# Sequence changes in a nanobody designed against barrier-to-autointegration factor-like protein

Target, human barrier-to-autointegration factor-like protein: MDNMSPRLRAFLSEPIGEKDVCWVDGISHELAINLVTKGINKAYILLGQFLLMHKNEAEFQRWLICCFGATECEAQQTSHCLKEWCACFL

Starting nanobody, numbered sequentially along the chain: EVQLVESGGGLVQPGGSLTLSCAASGFTVRSNAVAWYRQAPGKKRELVAAILSGGSKLYMDSVKGRFTISRDNAKNSVYLQMNSLRAEDTAVYYCARIAPGIDGNDSWGQGTLVTVSS

Folding the sequences together gives this model.
């Protein structure tokens, strides 16, 4: 069953472009602040990191949790969003 | 050369308001993230508010509902409207560009002092 959130649906509805990082599903306001503080202010930067990790969701989630204080739920939502984007556009 | 010049600081009583201005040159505020930081004596510099290139606005929890970040692309400037000021808002305020994918920012101006005191 594909239970797609409205936020995920919106993200998948168009090319990634120059979208702000907070457009990625799973990025809470607090997580966005932590990411932006470290210069990760664009969605494509998160996508780039996900791709560098060979789309390994577990490794990507660990990185978000350990380096930016993401919750497990946020990390799972974020990696799912990027994986679905890759499935749609790559 | 990238430059950001802060202005608008001053002495204000608790509950008062100030508007800080950040005039940018060497880059456009339309296509770059710009943030306001503050540093109180003996404390680390902390992000207060940011406006991302796509227009998203972020605020630290302690200023949500009281501070508003905005930009004027025609004047290449970013503003911080500070309302309901409290003593703990006393700090030197800095604006800075947040470049995508670059870790850290060591290019700080002199800042603008905000003092909230009765």
């Amino acid at each position: 069953m594909d239970n797609m959130s409205p936020r995920l649906r919106a993200f998948l509805s168009e090319p990634i472009g120059e979208k702000d990082v907070c457009w990625v599903d799973g990025i809470s306001h607090e997580l966005a602040i932590n990411l932006v503080t470290k210069g990760i202010n664009k969605a494509y930067i998160l996508l780039g990191q996900f791709l560098l990790m060979h789309k390994n969701e577990a490794e990507f989630q660990r990185w978000l949790i350990c380096c930016f204080g993401a919750t497990e739920c946020e990390a799972q939502q974020t990696s799912h969003c990027l994986k679905e984007w890759c499935a749609c556009f790559l | 050369e990238v430059q950001l010049v802060e202005s608008g600081g001053g002495l204000v009583q608790p509950g008062g308001s100030l508007t800080l201005s950040c005039a940018a040159s060497g880059f456009t505020v339309r296509s770059n993230a710009v943030a306001w930081y503050r540093q109180a004596p003996g404390k680390k510099r902390e992000l207060v508010a940011a406006i991302l290139s796509g227009g998203s606005k972020l605020y630290m929890d302690s200023v949500k509902g009281r501070f508003t970040i905005s930009r004027d692309n025609a004047k290449n400037s970013v503003y911080l409207q500070m309302n309901s000021l409290r003593a703990e808002d006393t700090a030197v305020y800095y604006c800075a560009r947040i470049a995508p994918g670059i870790d850290g920012n060591d290019s700080w101006g002199q800042g603008t002092l905000v003092t909230v005191s009765s």

No measurements enter this note; all structures and effects on binding are predicted.

## I102Y

Variant I102Y shows predicted affinity parity with the starting nanobody, which remains the current lead. Either side chain at this CDR3 position only grazes target K38 and G39, so the ring apparently finds no partner. Contacts elsewhere are traded: binder L47 gains packing on target I33, while binder L58 loses target V36.

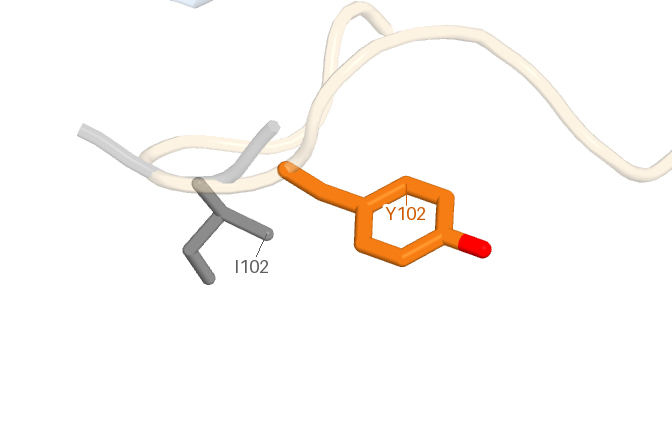
I102Y, with the old side chain gray and the new one orange; target residues, blue in the close-ups, are too distant to appear here. The close-ups each come from a single predicted structure, whose polar contacts are dashed; some don't hold up in repeat predictions, and the text doesn't count them.

## I102H

Mutant I102H is computationally classified as affinity-reducing. Histidine merely brushes target T37 and K38. CDR3 exchanges its backbone hydrogen bonds to target G39 and N41 for others to target T37 and K38, an apparently poorer arrangement, and binder L58 again loses target V36.

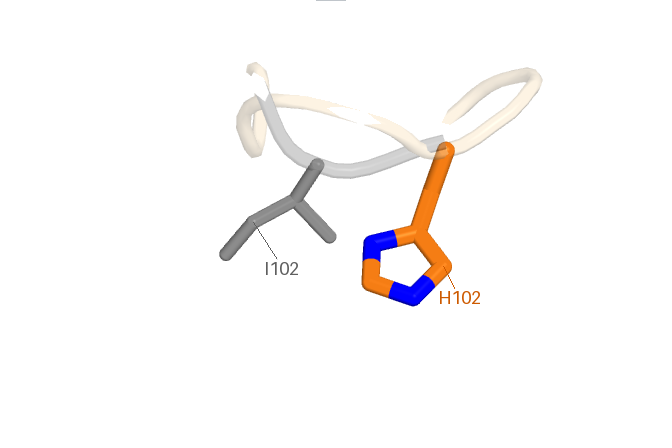
I102H, with the old binder superposed on the new pose and no target residue near enough to draw.

## S53Y and K57H

Applied together, S53Y and K57H yield a far looser predicted binder. In the current lead's CDR2, S53 hydrogen-bonds to target K42 and K57 lightly touches target H29. The mutant cannot be placed reliably on the target. Tyrosine may be too bulky for the serine's site, but the two changes are not separated.

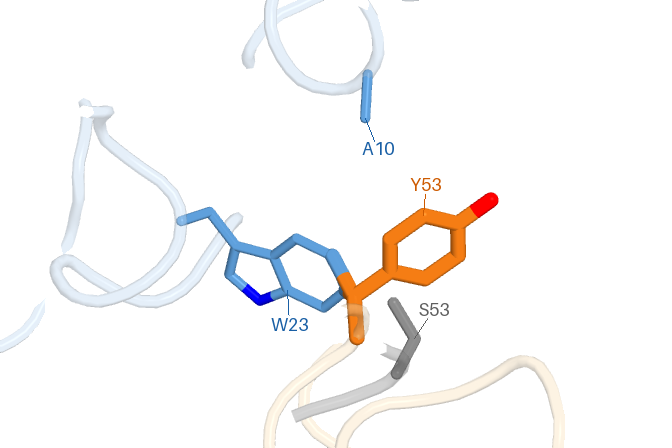
S53Y with target A10 and W23, the old binder superposed on the new pose.

## Y59N

Variant Y59N gives a probable loss of predicted affinity. This CDR2 position keeps its backbone hydrogen bond to target H29, but the binder shifts: its L52 and L58 both leave target V36, and L58 also leaves target A32. The tyrosine ring may help position these leucines.

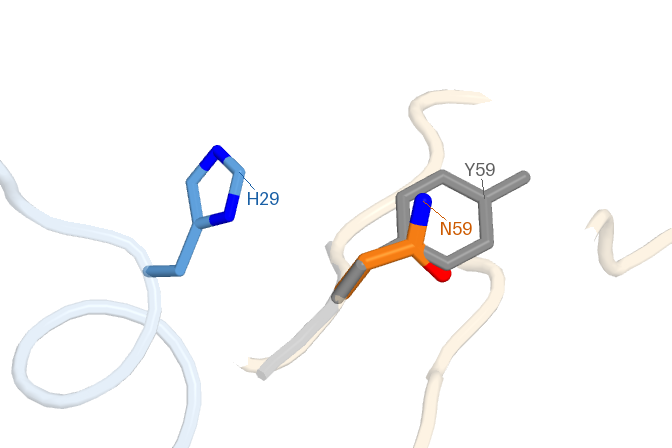
Y59N with target H29, the old binder superposed on the new pose.

## G54H

Mutant G54H is predicted to be affinity-reducing. G54 in CDR2 makes a backbone hydrogen bond to target D20, whereas the histidine mutant has no dependable binding geometry. Glycine allows backbone conformations that other residues disfavor, and this turn plausibly needs that freedom or lacks room for a side chain.

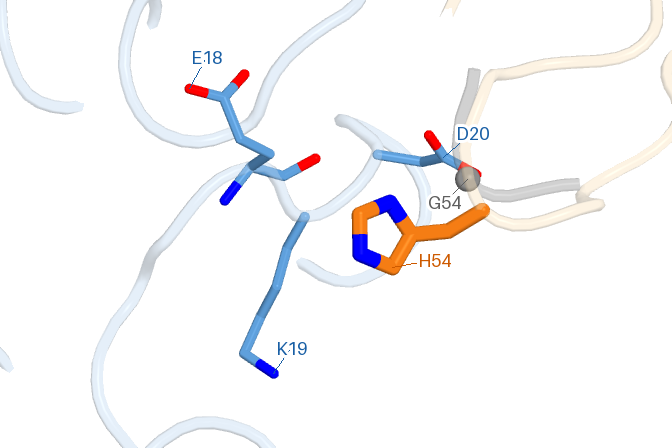
G54H with target E18, K19 and D20.

## S56I, K57T, D103N and D106F

S56I, K57T, D103N and D106F together yield a tighter predicted binder, which becomes the current lead. In CDR2, I56 gives up serine's contacts with target D20 but still packs against target C22, a suitable nonpolar partner. T57, like the lysine, only skims target H29.

In CDR3, N103 turns a marginal contact with target K38 into a hydrogen bond between backbones, and F106 just reaches target T37, where aspartate had no stable partner. Binder A33, S53 and I102 gain contacts with target N41, D20 and I40, respectively. Removing two negative charges may help the loop settle, but no single change can be credited.

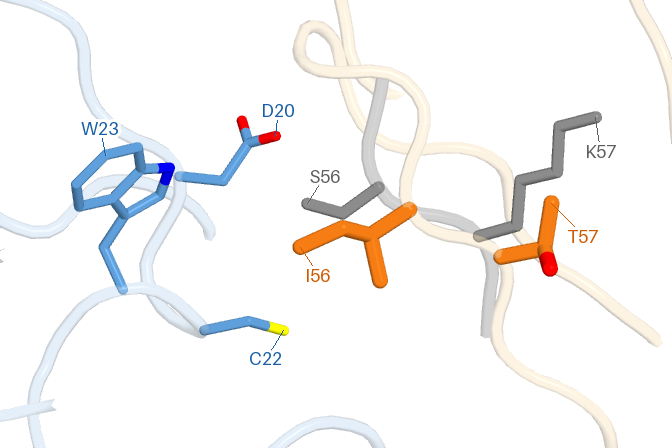
S56I and K57T with target D20, C22 and W23.

## A99P

Variant A99P probably loses predicted affinity and is not retained. Both residues at this CDR3 position make only glancing contact with target G39 and N41. Nearby, binder P100 loses its packing on target K42, and binder G104 its backbone bond to target K38. Consecutive prolines at 99 and 100 may constrain the loop unfavorably.

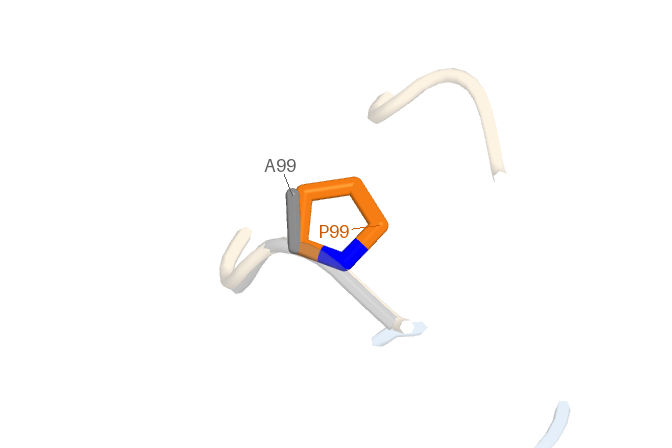
A99P, with no target residue near enough to draw.

## N103E

Mutant N103E is classified by prediction as probably affinity-reducing. The backbone hydrogen bond to target K38 disappears, and glutamate forms no salt bridge with that lysine despite the opposite charge. Binder I102 also loses target I40. Added packing by binder I98 and P100 does not appear to compensate.

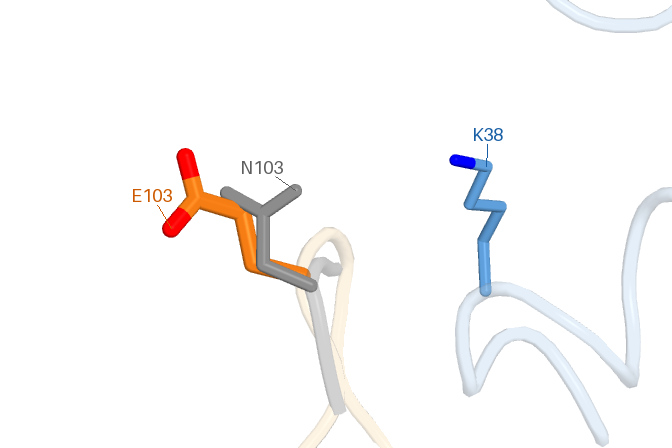
N103E with target K38.

## L58G and G101Y

Applied to the current lead, L58G and G101Y yield a much looser predicted binder, with no reliable placement. Glycine removes the CDR2 side chain that covers target H29, A32, I33 and V36, a largely nonpolar helix face. Tyrosine adds bulk where the CDR3 backbone bonds to that of target G39. Either change could be responsible.

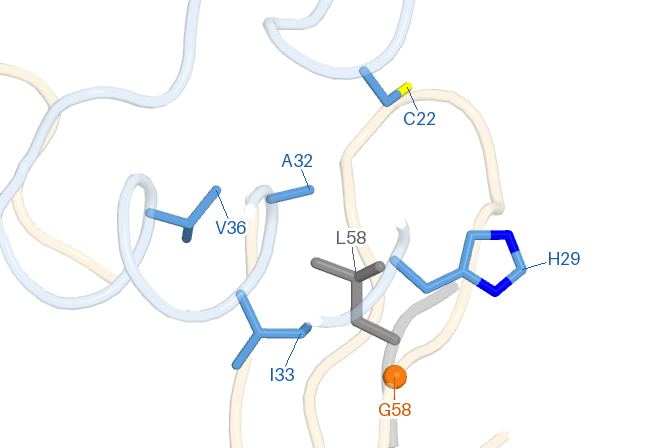
L58G with target C22, H29, A32, I33 and V36.

## P100D and I102Y

The variant combining P100D and I102Y gains predicted affinity and becomes the current lead. D100 preserves proline's packing on target K42 and adds a salt bridge to it. At 102, isoleucine's contacts with target I40, I45 and Q49 give way to a ring that lies against target K38, I40, W63 and F68 and hydrogen-bonds to W63.

These gains seem to outweigh lost hydrogen bonds from binder S53, I98 and G104. The same tyrosine is neutral in the starting nanobody, so its reach into this aromatic site likely depends on the surrounding sequence.

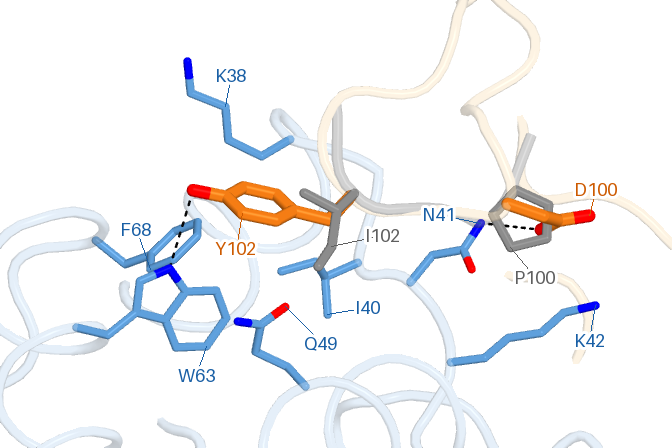
I102Y and P100D with target K38, I40, N41, K42, Q49, W63 and F68.

## G54K and G101L

The mutant carrying G54K and G101L is predicted to be strongly affinity-reducing. The two glycines make backbone hydrogen bonds to target D20 and G39, respectively, and without them no trustworthy complex emerges. Their effects are not separated, but the result agrees with the earlier replacements in suggesting little tolerance for large side chains.

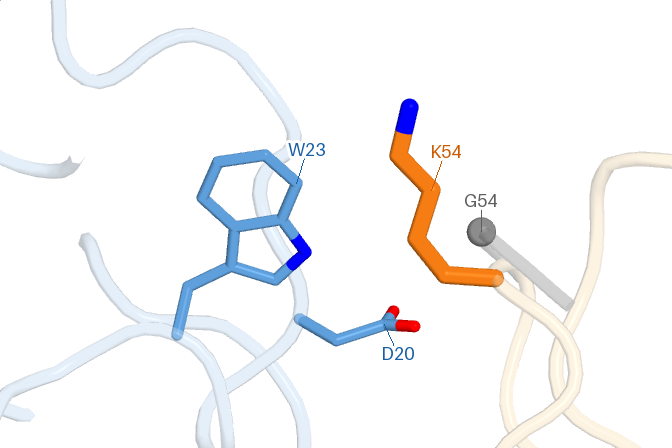
G54K with target D20 and W23.

## S31N

S31N yields a binder predicted to be equivalent to the current lead and is not carried forward. Serine and asparagine at this CDR1 position both sit at the fringe of target K42. Binder L47 and L58 lose packing on target I33 and H29, respectively, without evident cost.

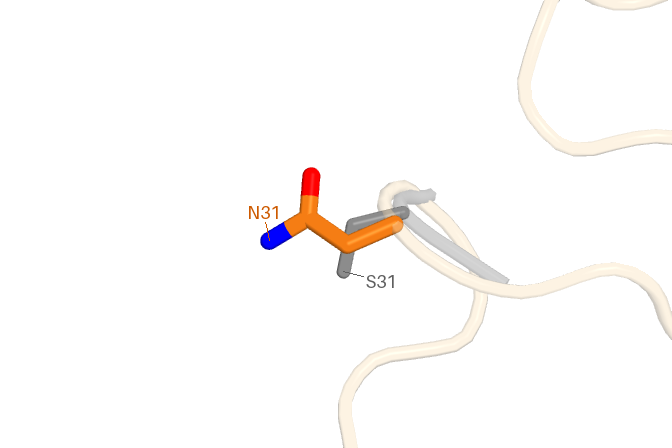
S31N, with no target residue near enough to draw.

## A99P alongside D100 and Y102

Variant A99P now gives a predicted affinity gain and becomes the current lead. Alanine's backbone hydrogen bond to target N41 is lost, and proline only brushes target G39 and N41. Target T37 trades a hydrogen bond from binder Y37 for packing by binder L47.

These contacts do not readily explain the gain. With aspartate at 100, a single proline may stiffen CDR3 in a useful shape, whereas the same change earlier put two prolines side by side.

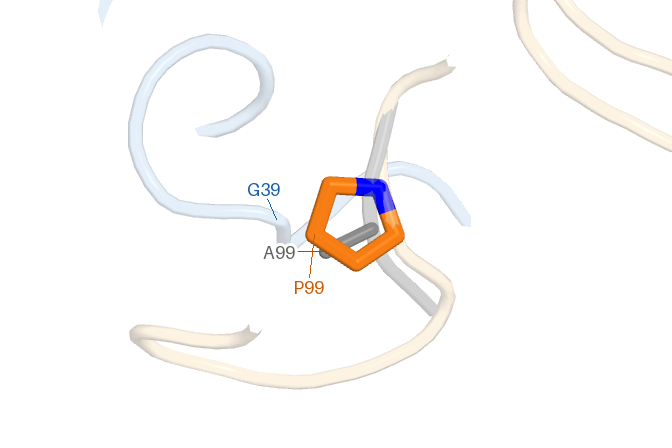
A99P with target G39.

## Y102I

Mutant Y102I is computed to be affinity-reducing. Isoleucine retains target I40 but loses the packing on target K38, W63 and F68 and the hydrogen bond to W63. This reversion isolates position 102 and indicates that tyrosine contributes in its own right, presumably through its longer reach and its hydroxyl group.

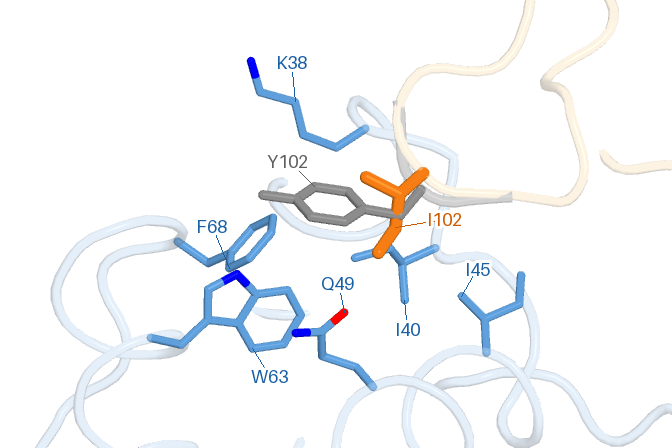
Y102I with target K38, I40, I45, Q49, W63 and F68.

## I56F

I56F yields a binder expected to match the current lead, and I56 is kept. Phenylalanine maintains the backbone bond to target D20 and the packing on target D20 and C22, and extends to target W23. The extra contact brings no clear benefit, perhaps because binder D100 also approaches the like-charged target E18.

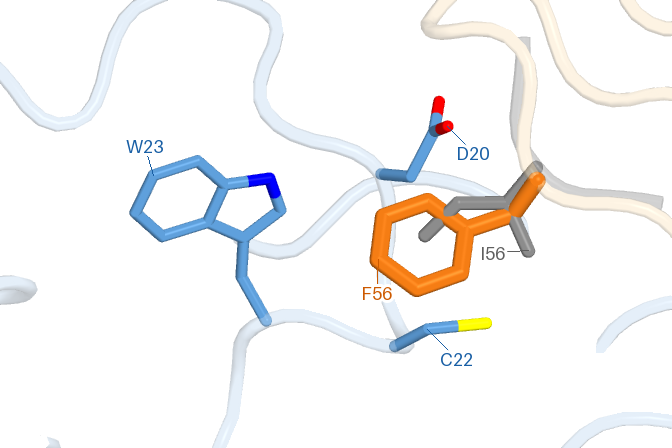
I56F with target D20, C22 and W23.

## D100P

Variant D100P loses predicted affinity. Aspartate hydrogen-bonds to target N41 and both packs and forms a salt bridge with target K42. Proline only grazes these residues and target G39, Y44 and I45. Binder S53 and I98 recover their hydrogen bonds, but these apparently cannot replace the aspartate's interactions.

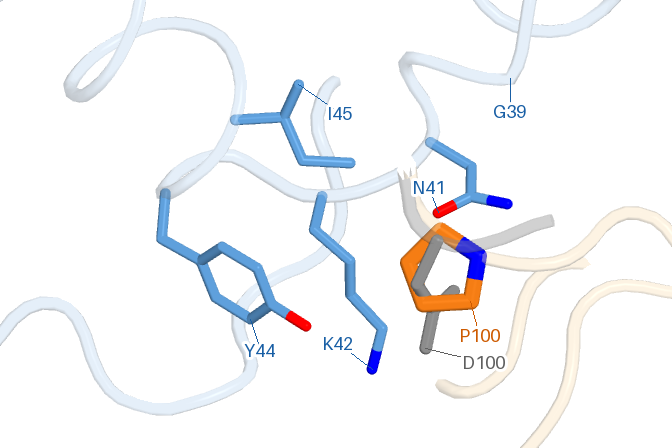
D100P with target G39, N41, K42, Y44 and I45.

## D100E

Mutant D100E is classified in the prediction as strongly affinity-reducing. Glutamate keeps the salt bridge to target K42 and adds packing on target I45 and a hydrogen bond to target Y44. However, it loses the bond to target N41 and brings its charge near target E18. The extra methylene may therefore misplace the carboxylate, although the contacts only partly account for so large a loss.

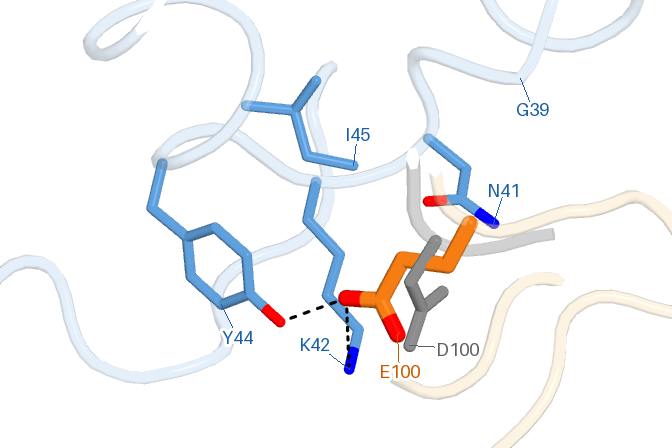
D100E with target G39, N41, K42, Y44 and I45.

## P99A and N103D

Together, P99A and N103D yield a far looser predicted binder. Local contacts hardly differ: position 99 still skims target G39 and N41, and position 103 keeps its backbone bond to target K38. Elsewhere, binder L47, L58 and D100 lose interactions with target T37, V36 and N41, respectively.

The loss exceeds the earlier gain from A99P alone, suggesting that D103 adds a cost. That would fit the probable loss with glutamate at the same position.

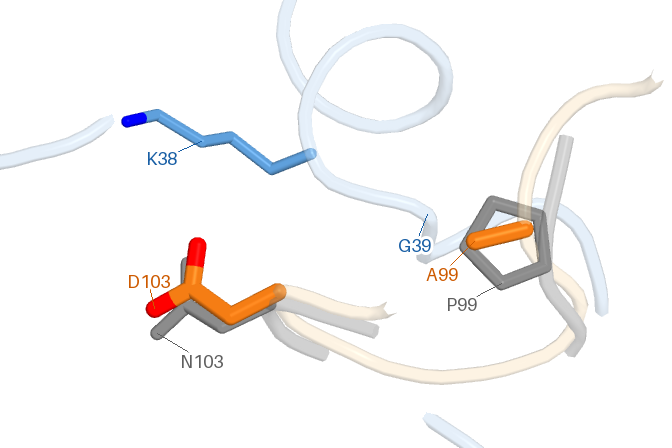
P99A and N103D with target K38 and G39.

## L52N, I98S, D100E and N103W

The variant with L52N, I98S, D100E and N103W shows a large loss of predicted affinity and has no well-defined binding mode. Polar residues replace L52 and I98, which both rest on target V36, and tryptophan adds bulk where CDR3 bonds to target K38. D100E, facing target N41 and K42, is already strongly unfavorable alone, so the other changes cannot be judged individually.

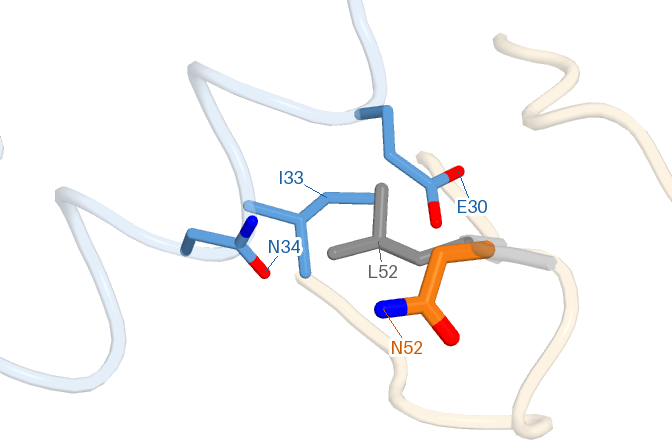
L52N with target E30, I33 and N34, the old binder superposed on the new pose.

## Final design and target preferences

The best design overall carries S56I, K57T, A99P, P100D, I102Y, D103N and D106F. It is predicted to bind far better than the starting nanobody, through a confidently modelled interface.

Final sequence: EVQLVESGGGLVQPGGSLTLSCAASGFTVRSNAVAWYRQAPGKKRELVAAILSGGITLYMDSVKGRFTISRDNAKNSVYLQMNSLRAEDTAVYYCARIPDGYNGNFSWGQGTLVTVSS

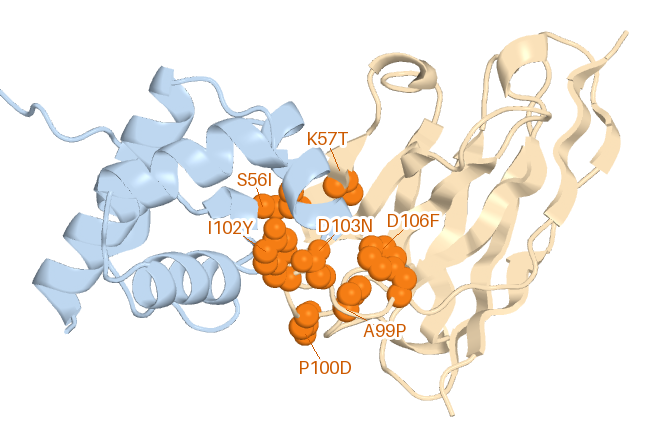
The final complex, with the target pale blue, the binder pale orange and side chains that differ from the start as orange spheres.

The predictions favor a CDR3 that follows the target from K38 to K42, with backbone hydrogen bonds from binder G101 and N103. Binder position 100 is best served by aspartate, which engages target N41 and K42, and position 102 by tyrosine, which reaches target I40, W63 and F68. Proline at 99 helps once these two are present, and neutral asparagine appears preferable to an acid at 103.

Nonpolar side chains at binder L47, L52, L58, I98 and F106 cover the target helix from H29 to T37. The backbone of binder residues 54 to 56 bonds to target D20, and isoleucine or phenylalanine at 56 serves about equally against target C22.

The predictions disfavor large residues at binder position 54, glutamate or proline at 100, and probably asparagine at 59. Bulk at binder positions 53 and 101 and removal of the nonpolar side chains also seem best avoided, although that evidence comes only from combined changes.